Engineer: The target is an ArsR family transcriptional regulator.

Target sequence: MVVDEGVEEAEARTDRLFQALADTTRRDILRRCVREDLSVSRLAEAYPMSFAAVQKHVAVLQRAGLVVKERRGREQLVRADPDALGRARRALDGLEAAWRGRVERMSGLLAEAPETESEAQQSTEGRSR

Starting minibinder: SSSLSEEDRKLFRKFYAILAFLIEIYADDGDYDELMEELDRIMKSGSFDEMVELYEKFKRKYA

Predicted structure:
Amino acid sequence: MVVDEGVEEAEARTDRLFQALADTTRRDILRRCVREDLSVSRLAEAYPMSFAAVQKHVAVLQRAGLVVKERRGREQLVRADPDALGRARRALDGLEAAWRGRVERMSGLLAEAPETESEAQQSTEGRSR
Amino acid sequence: SSSLSEEDRKLFRKFYAILAFLIEIYADDGDYDELMEELDRIMKSGSFDEMVELYEKFKRKYA
Repeated sequence: MVVDEGVEEAEARTDRLFQALADTTRRDILRRCVREDLSVSRLAEAYPMSFAAVQKHVAVLQRAGLVVKERRGREQLVRADPDALGRARRALDGLEAAWRGRVERMSGLLAEAPETESEAQQSTEGRSR
Repeated sequence: SSSLSEEDRKLFRKFYAILAFLIEIYADDGDYDELMEELDRIMKSGSFDEMVELYEKFKRKYA
């Protein structure tokens, strides 16, 4: 039970990360915030969209834990979360491990099953020119 | 057919979004275009094995 809850929470975090990073504009916003602290007003100057639209993007990034807001005087600066890049890398490592584990379990099952001669063409295809 | 199940397609799209972001942040100017072209090609082919290989290539240079 506890293990299942931990897996669901990890999947939910990865899904939020995916959703936040699926949009090209949000990836560009985050890239800028990794390099310097920027107010939402300054960010809005870089994109052909309204201030409110940029605020929605920042909120999605913030909910995913990719940025934080810091008050500085009368402005709110958007900063990349210091661990954002590490979380993205760890999420990708986890996805890779999940895929490799699936392939390994299938290979183990095939090795334990009696030899069968049918349908040996199970390999991944995708090649042509 | 046995290429990708619906669950595997979801995993594939998650992999794409996160890897694209890491390439945007880390790739040198000389590598960026090549890596993104390769990523886009893999998206069209739908090959998860090629996606993992691209990530391994990326890690060898930028890890």

Analyst: All structures and binding outcomes here are computed predictions, not measurements.

Engineer: What does p.Val52Met do to the binder?

Analyst: It leaves the score essentially level, so the starting design remains the parent. Either side chain on helix 3 rests against target Glu96. Elsewhere, binder Lys14 gains contact with target Leu95, while binder Asp49 loses its hydrogen bond to target Trp99.

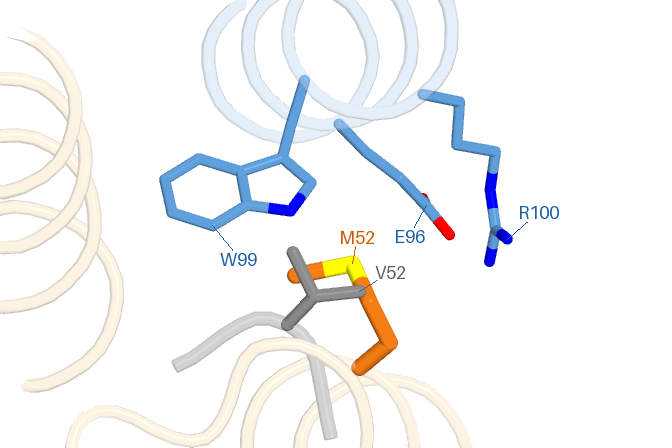
The p.Val52Met site, with the old side chain gray, the new one orange, and target Glu96, Trp99 and Arg100 blue. Dashes in these pictures mark polar contacts in a single prediction; the discussion ignores those that don't recur across predictions.

Engineer: And p.Ala63Gly, at the C-terminus?

Analyst: Neither a predicted gain nor a loss. Alanine has no stable contact, and glycine only grazes target Arg89.

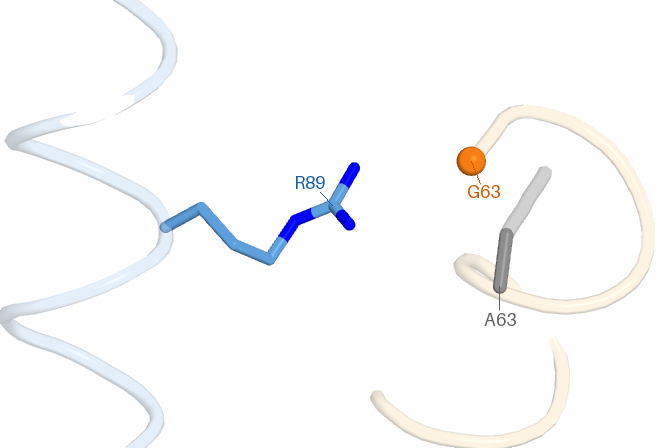
Mutation p.Ala63Gly with target Arg89.

Engineer: What about p.Glu7Asp in helix 1?

Analyst: It ties with the parent. The shorter acid gives up only a marginal contact with target Arg102.

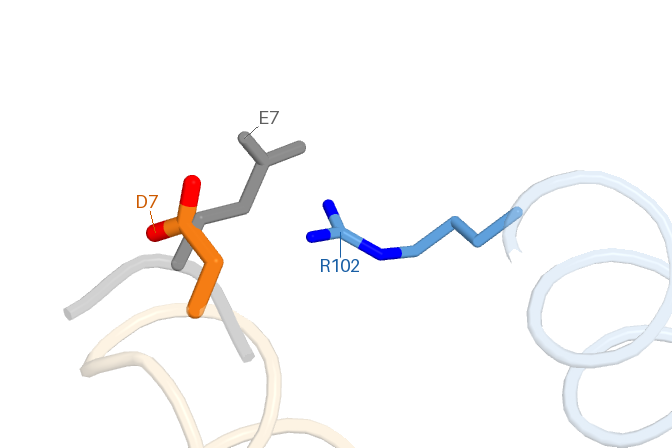
Mutation p.Glu7Asp with target Arg102.

Engineer: How does p.Arg13Glu fare?

Analyst: About the same. Either charge merely brushes target Phe18, which suggests that charge matters little here.

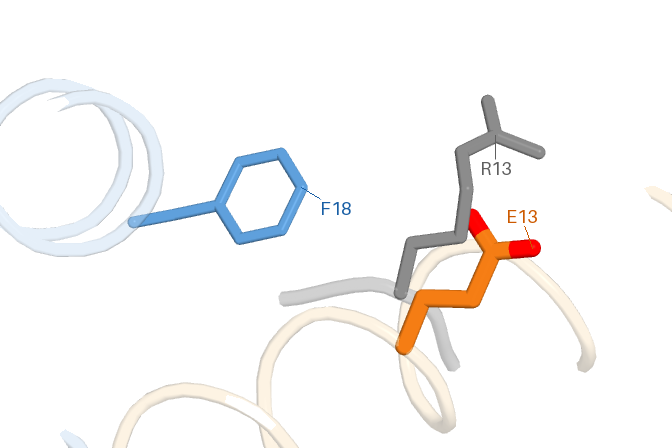
Mutation p.Arg13Glu with target Phe18.

Engineer: And p.Lys14Asn + p.Phe15Leu + p.Ala17Tyr + p.Asp49Trp?

Analyst: A large predicted loss. In the parent, Lys14 forms a salt bridge with target Asp15, Phe15 covers target Leu92 and Leu95, Ala17 meets target Phe18, and Asp49 hydrogen-bonds to target Trp99. The mutant cannot be placed reliably, and no single mutation can be blamed.

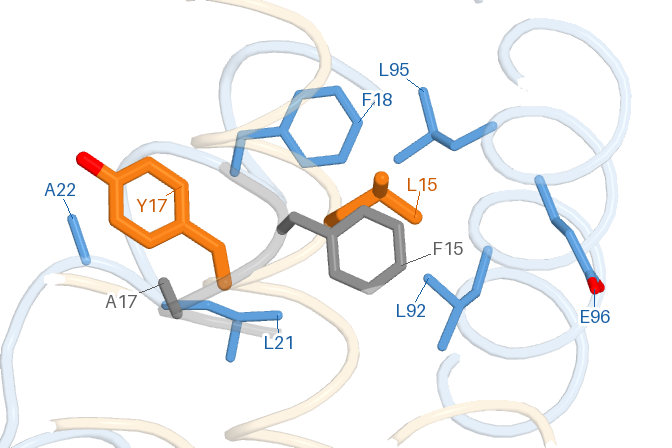
Mutations p.Ala17Tyr + p.Phe15Leu with target Phe18, Leu92 and Leu95.

Engineer: What happens with p.Leu19Val?

Analyst: It is far inferior by the score. Both residues touch target Leu92, so the contacts don't explain it. Valine's shorter, beta-branched side chain may suit helix 1 less well.

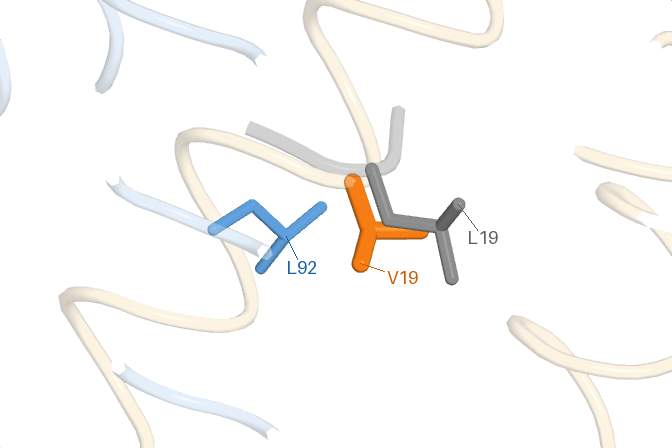
Mutation p.Leu19Val with target Leu92.

Engineer: And p.Glu24Trp?

Analyst: The predicted loss is large. Glutamate lies against target Arg27 and Arg31. Tryptophan still reaches both, the latter through a backbone hydrogen bond, but binder Phe21 and Ile25 lose their contacts with this pair. An acid probably suits the positive patch better.

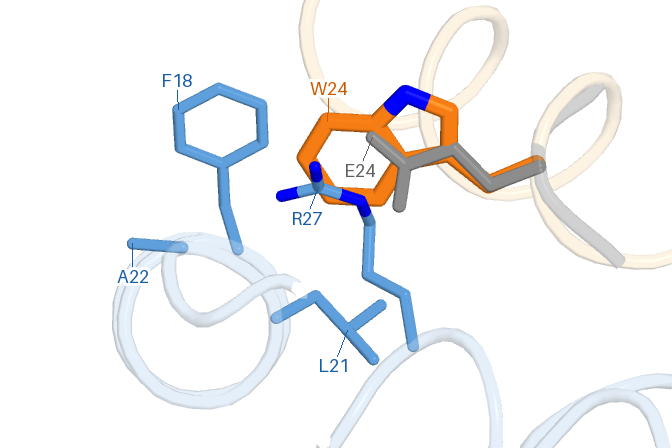
Mutation p.Glu24Trp with target Phe18, Leu21 and Arg27, the old binder overlaid on the new pose.

Engineer: What of p.Phe21Leu + p.Glu24Tyr + p.Ile25Gln + p.Asp49Phe?

Analyst: That mutant is inferior to the parent. Binder Leu21 lacks phenylalanine's contacts with target Arg27 and Ala88, binder Tyr24 loses target Arg27, and binder Gln25 loses target Arg31. Binder Phe49 trades a hydrogen bond for packing against target Val103. Thinner coverage of the arginines may contribute.

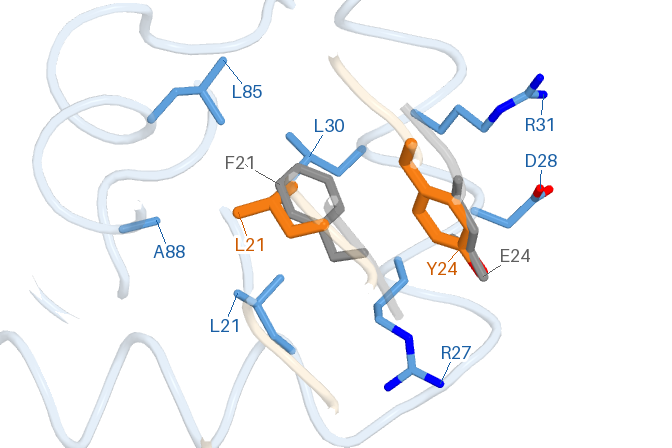
Mutations p.Phe21Leu + p.Glu24Tyr with target Leu21, Arg27, Arg31 and Leu85.

Engineer: And p.Lys14Tyr + p.Leu19Phe + p.Ile25Glu + p.Ala63Ile?

Analyst: The score hardly moves. Binder Tyr14 replaces the salt bridge to target Asp15 with a hydrogen bond and broader packing, while binder Phe19 keeps target Leu92. Binder Glu25 loses target Arg31, and binder Ile63 reaches target Arg89. These changes may offset each other.

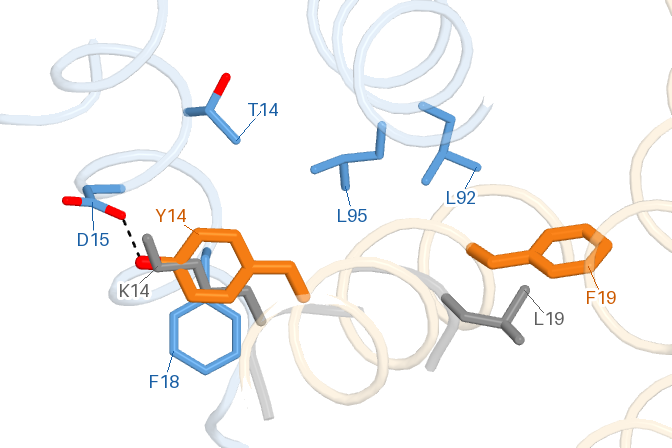
Mutations p.Lys14Tyr + p.Leu19Phe with target Asp15, Phe18 and Leu92.

Engineer: How about p.Asp8Asn + p.Phe15Lys + p.Ile18Val + p.Leu22Tyr?

Analyst: Far inferior, with no trustworthy placement on the target. The parent's Asp8 pairs with target Arg102, and its Phe15 and Ile18 pack against target Leu92. Removing that charge pair and bringing lysine to a hydrophobic surface are plausible causes, though neither is isolated.

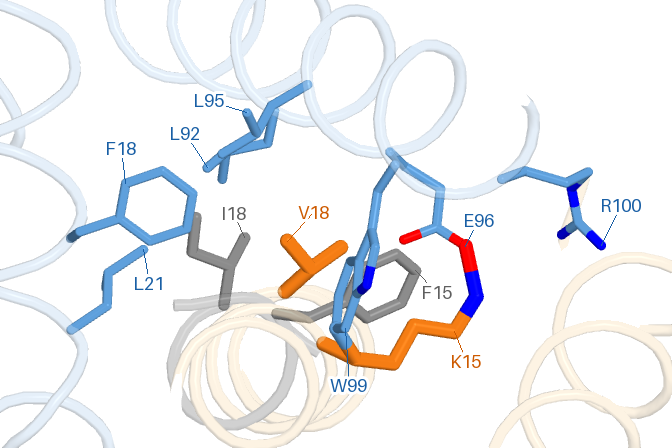
Mutations p.Ile18Val + p.Phe15Lys with target Phe18, Leu92 and Leu95.

Engineer: What does p.Phe48Met do?

Analyst: It gives a predicted gain and becomes the parent. Both side chains on helix 3 contact target Trp99, but flexible methionine may fit the indole ring better. Binder Arg13 also settles against target Phe18.

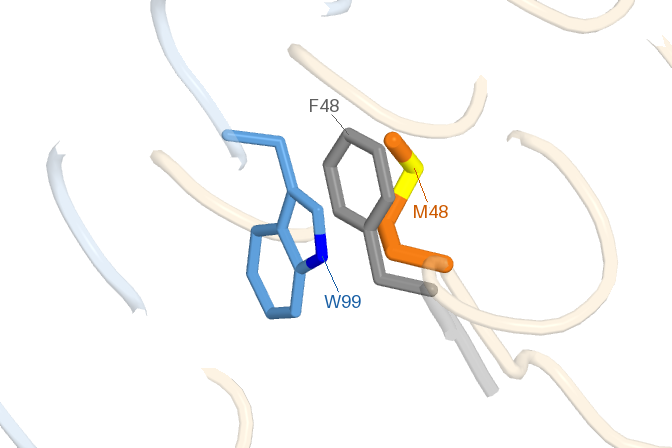
Mutation p.Phe48Met with target Trp99.

Engineer: And p.Tyr55Trp?

Analyst: It matches the new parent and is not kept. Tryptophan retains target Leu92 and Asp93, exchanges a hydrogen bond to target Arg89's backbone for packing, and adds one to target Glu96. Meanwhile, binder Glu24 loses its salt bridge with target Arg27.

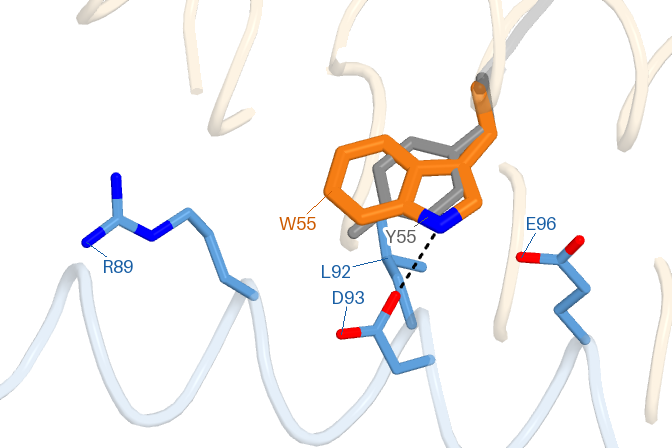
Mutation p.Tyr55Trp with target Arg89, Leu92, Asp93 and Glu96.

Engineer: What about p.Leu19Ser + p.Met48Leu + p.Val52Tyr + p.Tyr55Gln?

Analyst: Together they bring a large predicted loss. Binder Ser19 and Phe15 come away from target Leu92, and binder Gln55 lacks tyrosine's hydrogen bonds. Binder Leu48 keeps target Trp99, and binder Tyr52 hydrogen-bonds to target Arg100, apparently without making up for those losses.

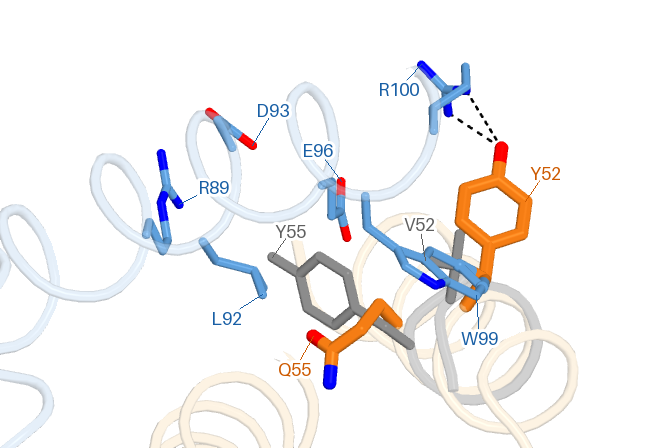
Mutations p.Tyr55Gln + p.Val52Tyr with target Leu92, Asp93, Trp99 and Arg100.

Engineer: And p.Leu11Met?

Analyst: No appreciable change, so the parent stays. This helix 1 position gives up target Leu95 but still leans on target Trp99.

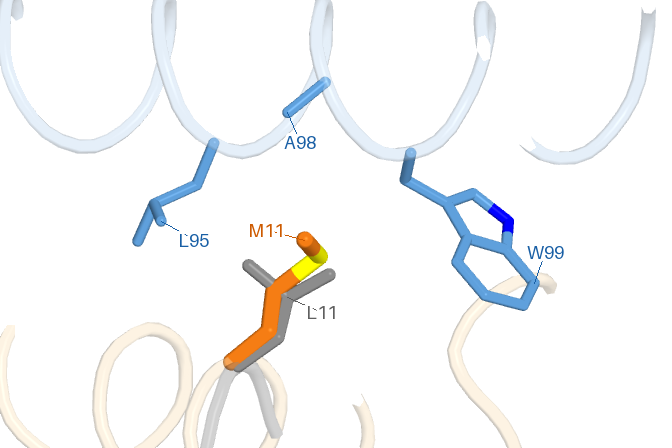
Mutation p.Leu11Met with target Leu95, Ala98 and Trp99.

Engineer: How does p.Arg13Ala + p.Phe15Ile + p.Ile18His + p.Asp49Gln compare?

Analyst: By the score, it is far inferior. Binder His18 touches more of the target than isoleucine does, but its polar ring may sit poorly among target Leu21, Leu92 and Leu95. Binder Ile15 also loses target Glu96, while binder Ala13 and Gln49 only skim target Phe18 and Trp99, respectively.

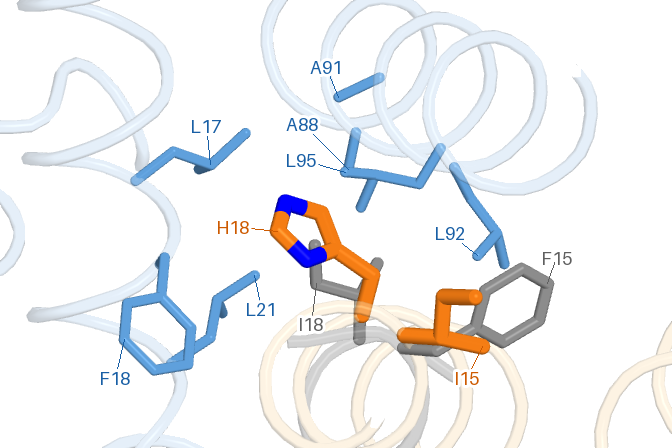
Mutations p.Ile18His + p.Phe15Ile with target Phe18, Leu21, Leu92 and Leu95.

Engineer: And p.Asp8Glu + p.Tyr26Arg + p.Tyr55Ile + p.Lys59Asn?

Analyst: A predicted loss. Binder Glu8 preserves the salt bridge to target Arg102, and binder Arg26 keeps target Leu85. However, binder Ile55 drops tyrosine's hydrogen bonds, and binder Asn59 forfeits salt bridges with target Asp93 and Glu96. Depriving those acids of partners is a plausible cost.

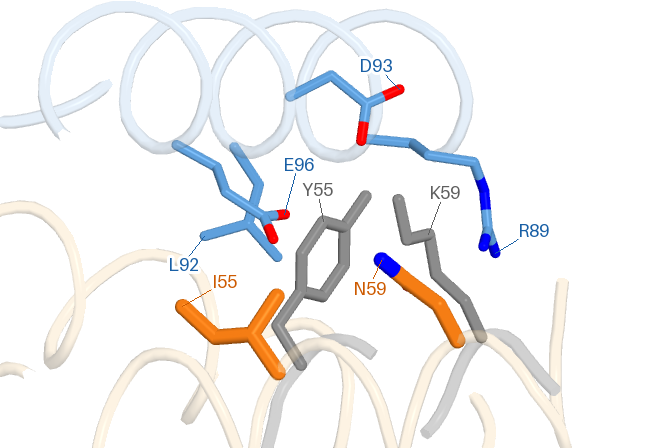
Mutations p.Tyr55Ile + p.Lys59Asn with target Arg89, Leu92, Asp93 and Glu96.

Engineer: What about p.Asp8Glu + p.Leu11Met + p.Phe21Ala + p.Tyr55Trp?

Analyst: The predicted gain is large, and this mutant becomes the parent. Binder Glu8 adds target Trp99 while keeping its salt bridge, and binder Met11 meets target Ala98 and Trp99. Binder Trp55 spreads over target Arg89, Leu92 and Glu96, hydrogen-bonding to target Asp93. Binder Ala21 touches target Leu21 and Arg27 but releases target Leu30, Leu85 and Ala88, and binder Ile25 now reaches target Leu30.

The small alanine may let helix 1 seat better. Since p.Leu11Met and p.Tyr55Trp are each neutral alone, and p.Phe21Ala is never isolated, the credit belongs to the combination.

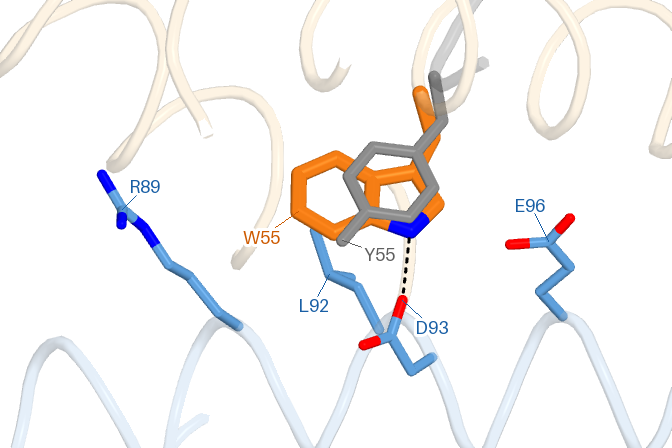
Mutation p.Tyr55Trp with target Arg89, Leu92, Asp93 and Glu96.

Engineer: And p.Lys14Arg + p.Glu24Lys + p.Asp49Thr + p.Tyr62Gln?

Analyst: It scores as inferior. Binder Arg14 keeps lysine's contacts. Binder Lys24 swaps a salt bridge with target Arg27 for one with target Asp28, but sits near target Arg31, which may repel it. Binder Thr49 and Gln62 also lose hydrogen bonds to target Trp99 and Arg89, respectively.

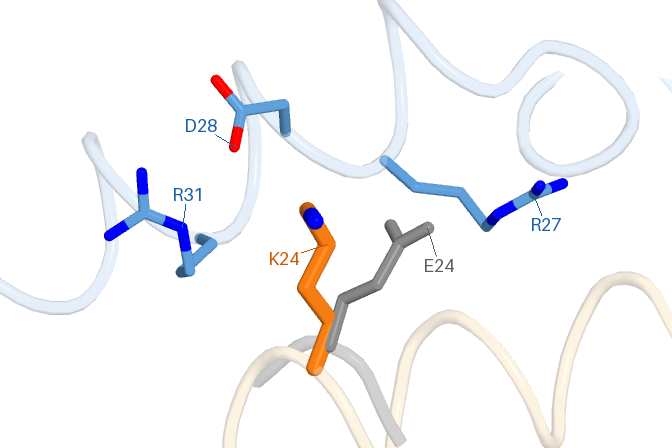
Mutation p.Glu24Lys with target Arg27, Asp28 and Arg31.

Engineer: Which design is best overall?

Analyst: The one carrying p.Asp8Glu + p.Leu11Met + p.Phe21Ala + p.Phe48Met + p.Tyr55Trp. It is far superior to the start by the score, with a confidently predicted interface.

Its sequence: SSSLSEEERKMFRKFYAILAALIEIYADDGDYDELMEELDRIMKSGSMDEMVELWEKFKRKYA

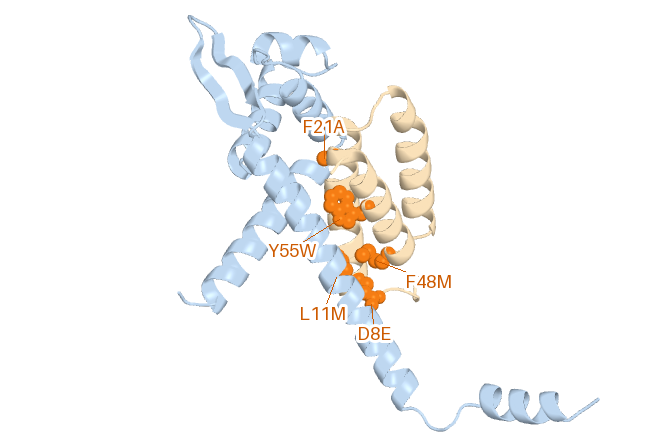
The final complex, with the target pale blue, the binder pale orange, and side chains that differ from the start as orange spheres.

Engineer: What does this target want from a binder?

Analyst: The predictions favor a hydrophobic center on helix 1, with binder Phe15, Ile18 and Leu19 around target Leu92. Complementary charges flank it: binder Glu8, Lys14 and Glu24 pair with target Arg102, Asp15 and Arg27, respectively. Alanine is favored at binder position 21, at least alongside Glu8, Met11 and Trp55.

On helix 3, they favor methionine at 48 against target Trp99, a hydrogen-bonding aromatic at 55 by target Asp93, and lysine at 59 facing target Asp93 and Glu96.

They disfavor valine at binder position 19 and tryptophan at 24, each costly alone. Combined mutants also suggest avoiding polar residues in the hydrophobic center, shrinking binder Phe15, or removing the acids at binder positions 24 and 49. Extra contacts alone do not ensure better predicted binding.